# Shaping a minibinder against an EVE domain protein

Our target is an EVE domain-containing protein from Micrococcales, possibly just one domain of it: MSEDVHWFLPINPAAHAEHMPADWRTREDATEVWQAIGRSQPIDRWCLRTGFRTMKAGDVIWAYLSKRQELCAVGRVRRTAFEVDGVEVDPAEVRGDNEGGWYVYVDWDESRTAELCRCPIPRAVFGQVPMSVGRVGEALKAVLSRGLSSWPTKPQFCSG

We start from this 76-residue minibinder: GTYTKKDYLEAVKELGYFSDNEQFDDIMKDLLKEMFGLKKKDYEISGDILIIPEELNEKAFEAFLYYAENEEYPPQ

The site is mostly loops. The binder's first loop lies along target Gln128 to Met131, and its first three helices gather around Met131. Binder helix 2 presents acids to target Arg49 and Arg53, while the end of helix 3 and the following loop reach Pro10, Asn12, Ser66 and Lys67.

Every structure and outcome here is a computed prediction, untested by experiment. Each step swaps binder residues in the template, our best design so far.

## Phe18Ile/Ser19Asp/Ile27Phe

Binder Phe18 pairs its backbone with target Val129 and Met131 and rests against Val129 and Pro130. Ser19 touches Met131, and Ile27 contacts Thr50, Met131 and Ser132. With these swaps predicted binding is reduced, so the template stays. Ile18 touches only Gln128, Asp19 has no steady partner, and Phe27 keeps only Met131. The lost backbone pairing may be the main cost.

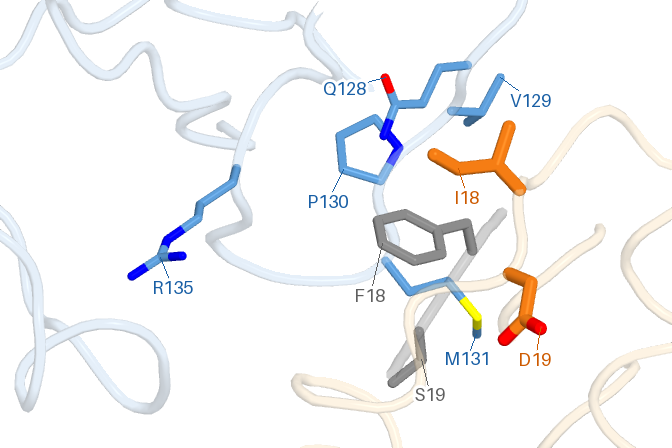
Phe18Ile and Ser19Asp near target Gln128 to Met131, with old side chains gray, new ones orange and target residues blue. Throughout, dashed lines are the polar contacts of just the one model drawn; the text follows the consensus of the predictions, so the two can differ.

## Lys13Asn/Gly16Ser/Glu71Thr

Binder Lys13 and Gly16 hydrogen-bond through their backbones to target Gln128 and Arg123, respectively. Glu71 sits against Pro10 and bonds to Ser66. Predicted affinity falls sharply, and we discard the variant. It has no reliable placement on the target, so we cannot single out a cause.

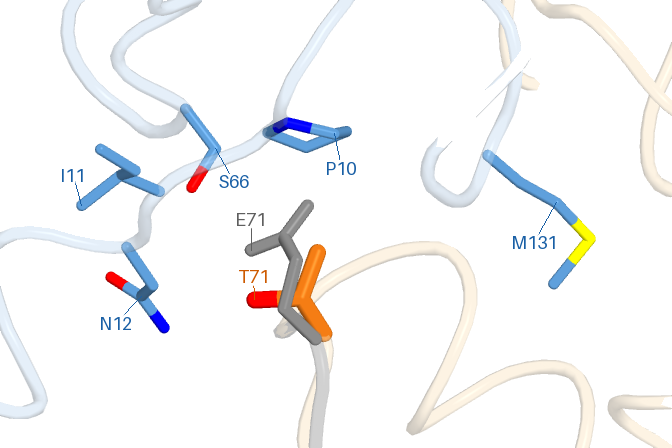
Glu71Thr, overlaid on the template's pose, near target Pro10, Asn12 and Ser66.

## Asp26Asn/Lys33Met/Glu71Asp

On binder helix 2, Asp26 touches target Phe52 and forms a salt bridge with Arg53, while Lys33 grazes Asn98. Glu71 contacts Pro10 and Ser66. The combination is predicted to be very harmful and is dropped. No trustworthy pose emerges. Neutralizing Asp26 would sacrifice the salt bridge, but that is only one suspect.

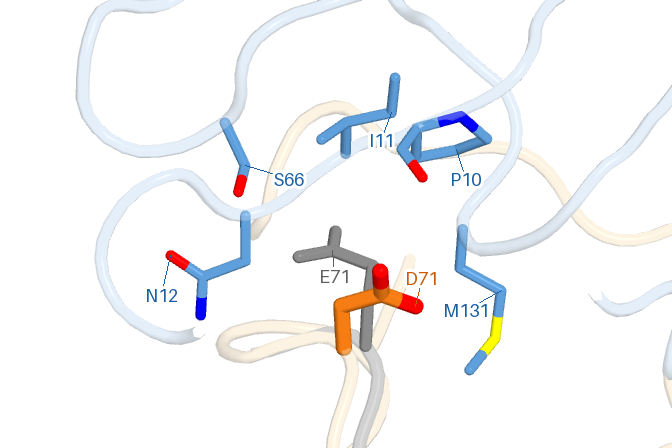
Glu71Asp, overlaid on the template's pose, near target Pro10, Asn12 and Ser66.

## Glu71Asp

Now we shorten only binder Glu71, the neighbor of target Pro10 and Ser66. The result is far inferior by the score, so glutamate remains. Asp71 still bonds to Ser66 but leaves Pro10, and binder Phe18 loses its backbone bond to Val129. Nonpolar contact with Pro10 probably matters, and this swap could account for the previous step's decline.

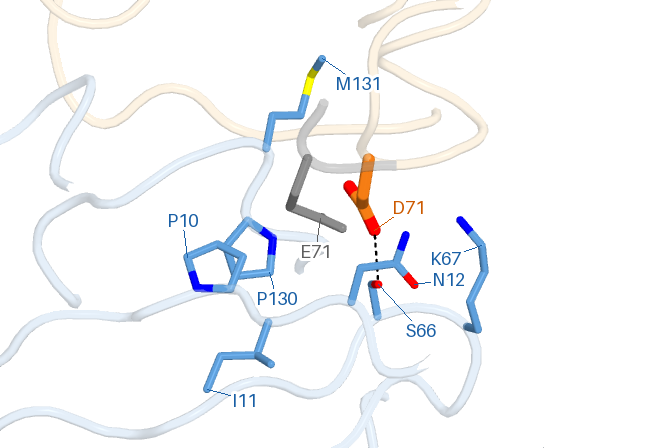
Glu71Asp near target Pro10, Ser66 and Lys67.

## Lys33Met

Next, binder Lys33, which only brushes target Asn98, changes alone. The swap is predicted to be harmless but offers no clear gain, and we keep lysine. Met33 settles against Asn98, and binder Lys40 meets Asp97. This position apparently does not need its charge.

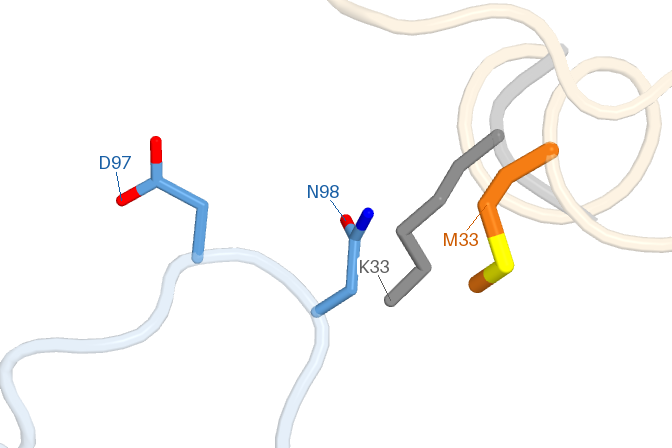
Lys33Met beside target Asp97 and Asn98.

## Glu69Ala

Binder Glu69, in helix 3, hydrogen-bonds through its backbone to target Lys67. With alanine, predicted binding is greatly reduced, and the template stands. Ala69 only skims Ser66 and Lys67. Alanine has the same backbone atoms, so the contacts do not fully explain this; perhaps the acid helps attract Lys67.

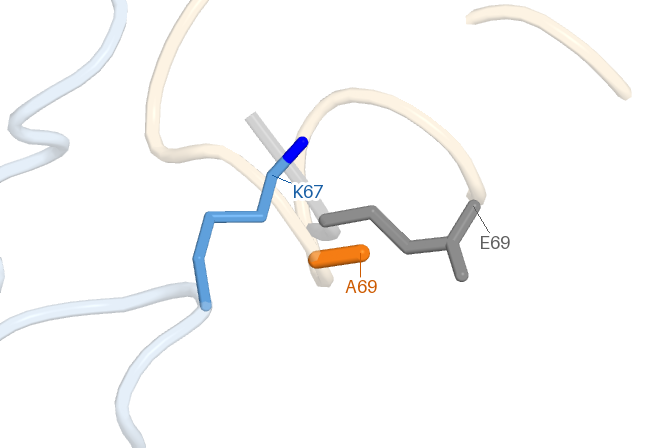
Glu69Ala beside target Lys67.

## Lys13Asn/Phe18Tyr/Gln23Asp

Binder Lys13 bonds through its backbone to target Gln128, and Phe18 lies along Val129 to Met131. Gln23 contacts Thr50 and Ser132 and bonds to the backbone of Ser132 and Val133. Predicted affinity rises, and this becomes the template.

Asn13 adds side-chain bonding to Gln128. Tyr18 preserves the ring packing and backbone pairing while reaching Gln128, and binder Gly16 now pairs with Val129. Asp23 keeps only Thr50. A better-secured loop plausibly outweighs that loss, though no single swap can take the credit.

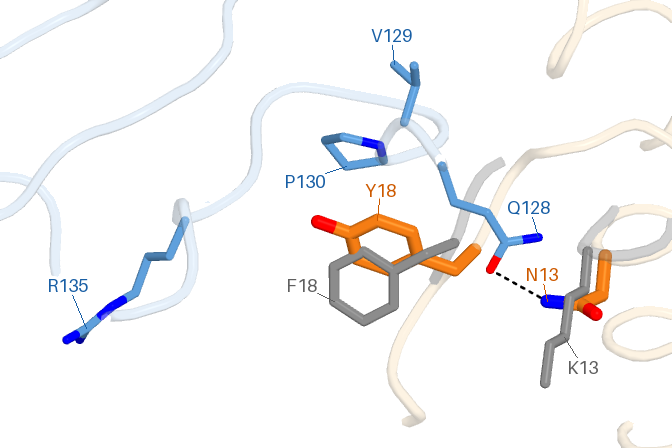
Phe18Tyr and Lys13Asn near target Gln128, Val129, Pro130 and Arg135.

## Val12Ala/Glu22Ser/Ile27Val/Phe64Trp

Binder Val12, Ile27 and Phe64 all press on target Met131, and Glu22 forms a salt bridge with Arg53. This set is predicted to be strongly harmful, so we leave it. Ala12 and Ser22 lose steady contact, Val27 merely grazes Thr50 and Ser132, and Trp64 stays on Met131. Thinner packing around the methionine and the missing salt bridge may both contribute.

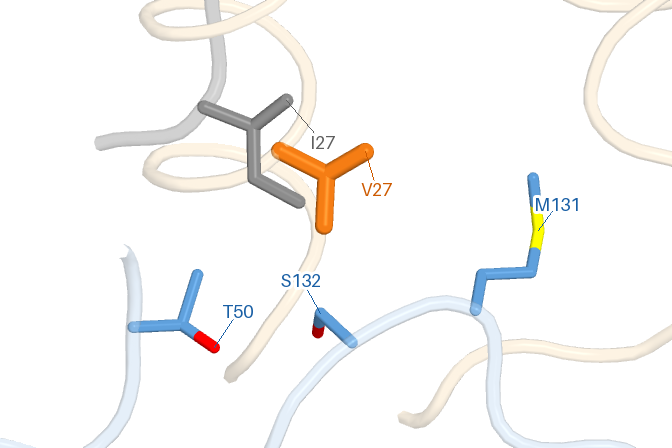
Ile27Val near target Thr50, Met131 and Ser132.

## Glu10Lys

Binder Glu10, in helix 1, has no lasting target contact. Reversing its charge leaves predicted binding essentially unchanged, and the template stays. Lys10 finds no partner either, as we might expect away from the interface.

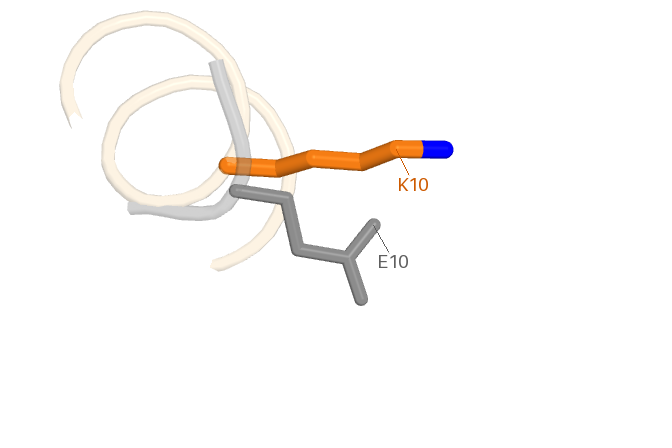
Glu10Lys, with no target residue close enough to draw.

## Glu22Arg/Lys33Arg/Glu71Tyr

Binder Glu22 pairs with target Arg53, Lys33 lightly touches Glu99, and Glu71 rests on Pro10. Predicted affinity falls steeply, and none of these swaps is kept. The pose becomes uncertain. Arg22 could repel Arg53, or Tyr71 could be too bulky; we cannot tell which.

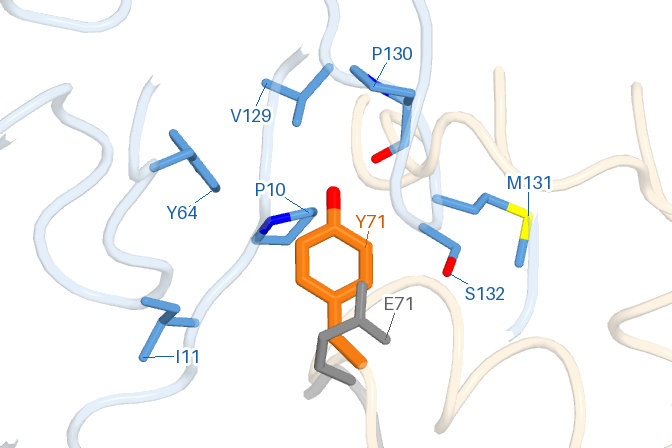
Glu71Tyr, overlaid on the template's pose, near target Pro10, Tyr64 and Met131.

## Ser19Ala

Binder Ser19, in the first loop, lies against target Met131. Removing its hydroxyl is predicted to be helpful, and we carry Ala19 forward. Alanine hardly touches Met131, while binder Lys33 gains a bond to the Asp97 backbone and Asp26 leaves Phe52. These contacts offer no clear explanation, although a small nonpolar group may suit the methionine's surroundings.

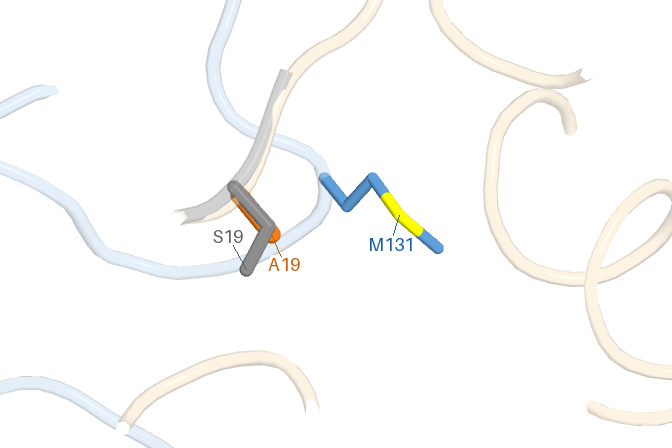
Ser19Ala beside target Met131.

## Asp26His/Ile27Ala/Glu71Ala/Tyr73His

Binder Asp26 pairs with target Arg53, and Ile27 contacts Thr50 and Ser132. Glu71 meets Pro10 and Ser66, and Tyr73 brushes Arg49. By the score this variant is far inferior, and we discard it. It yields no dependable pose, perhaps because it removes a salt bridge and packing surface together.

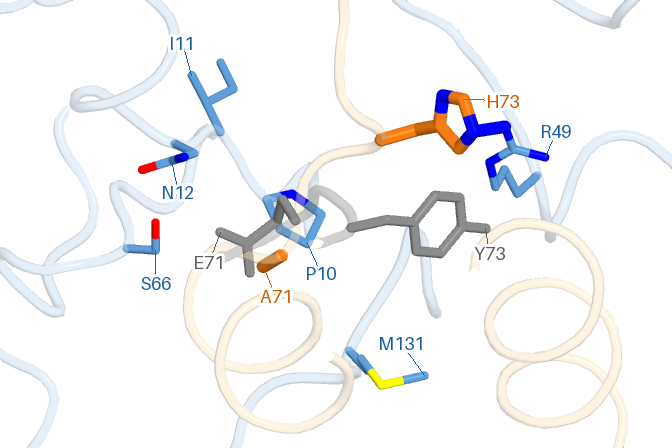
Glu71Ala and Tyr73His near target Pro10, Arg49 and Ser66.

## Lys33Tyr/Glu44Ile/Ile51Glu/Glu71Val

Binder Lys33 bonds to the backbone of target Asp97, and Glu71 contacts Pro10 and Ser66. Glu44 and Ile51, on the binder's strands, make no steady target contact. Predicted binding is improved, and all four swaps enter the template.

Tyr33 leans on Asn98, while Ile44 and Glu51 remain off the interface. Val71 keeps Pro10, and binder Asn70 now bonds through its backbone to Ser66. Position 71 therefore need not be acidic. Valine retains the packing that aspartate lost, although we cannot assign the gain to it.

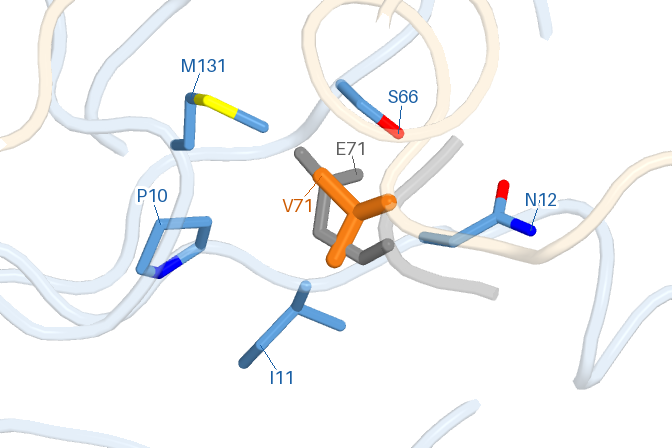
Glu71Val near target Pro10, Asn12 and Ser66.

## Tyr18His/Ala19Val/Asp23Glu/Glu69Pro

Binder Tyr18 lies along target Gln128 to Met131 and now bonds to the Arg135 backbone. Ala19 grazes Met131, Asp23 touches Thr50, and Glu69 skims Ser66. Predicted binding is much reduced, so the template holds. No convincing pose is found. Histidine may pack less well, and proline may distort helix 3.

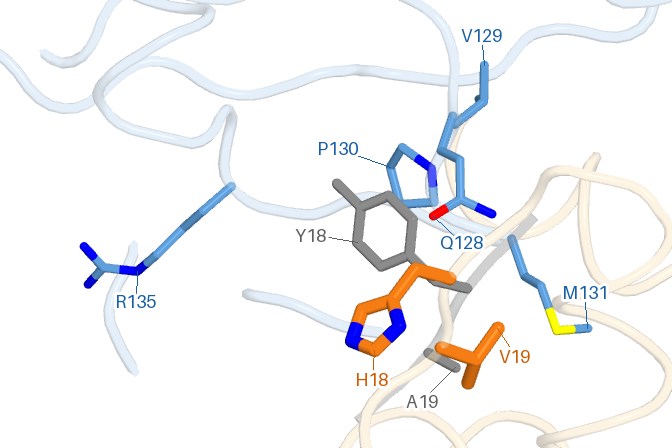
Tyr18His and Ala19Val, overlaid on the template's pose, near target Gln128 to Met131 and Arg135.

## Asp30Arg/Lys39Phe/Phe64Ile

Binder Asp30 forms a salt bridge with target Arg49, Lys39 brushes Asp97, and Phe64 rests on Met131. These swaps are predicted to be severely harmful and are set aside. The binder has no reliable placement. Repulsion between Arg30 and Arg49 is a plausible cause, as is losing the ring against Met131.

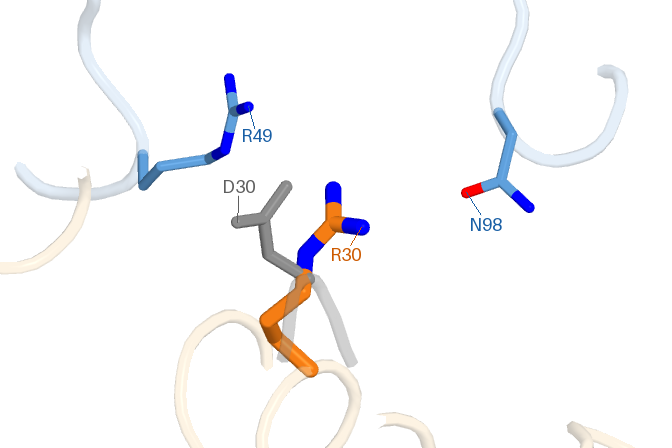
Asp30Arg near target Arg49 and Asn98.

## Lys40Glu

Binder Lys40, in a loop, makes only glancing contact with target Asp97. With glutamate, predicted affinity falls a long way, and we retain lysine. Glu40 has no steady partner, and the pose shifts: binder Tyr17 leaves Arg123, and Tyr67 loses its bond to Arg49. Repulsion from Asp97 might reposition the binder.

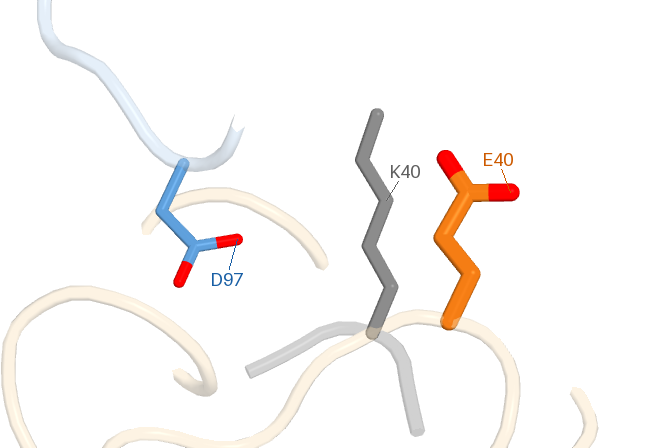
Lys40Glu near target Asp97.

## What this target wants

The best design carries Lys13Asn/Phe18Tyr/Ser19Ala/Gln23Asp/Lys33Tyr/Glu44Ile/Ile51Glu/Glu71Val. It is far superior to the start by the score, with a confidently modelled interface.

Its sequence is: GTYTKKDYLEAVNELGYYADNEDFDDIMKDLLYEMFGLKKKDYIISGDILEIPEELNEKAFEAFLYYAENVEYPPQ

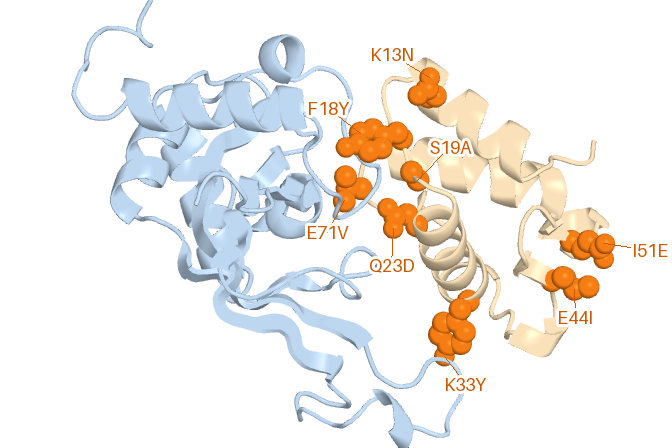
The final complex, with the target pale blue, the binder pale orange and side chains that differ from the start as orange spheres.

The predictions favor a binder loop whose backbone pairs with target Val129 and Met131, with glycine at 16, a large aromatic ring at 18 and alanine at 19. They favor enclosing target Met131 with the hydrophobic side chains of binder Val12, Ile27, Phe64, Tyr67 and Ala68. Binder acids at 22 and 26 complement target Arg53, and another at 30 meets Arg49. Position 71 appears to need a side chain that packs against target Pro10, while positions 10 and 33 look more tolerant.

The clearest things to avoid, each predicted to be harmful alone, are aspartate at binder position 71, alanine at 69 and glutamate at 40. Thinning the packing around target Met131 or removing the acids facing its arginines also looks unfavorable, though that evidence comes only from combined swaps.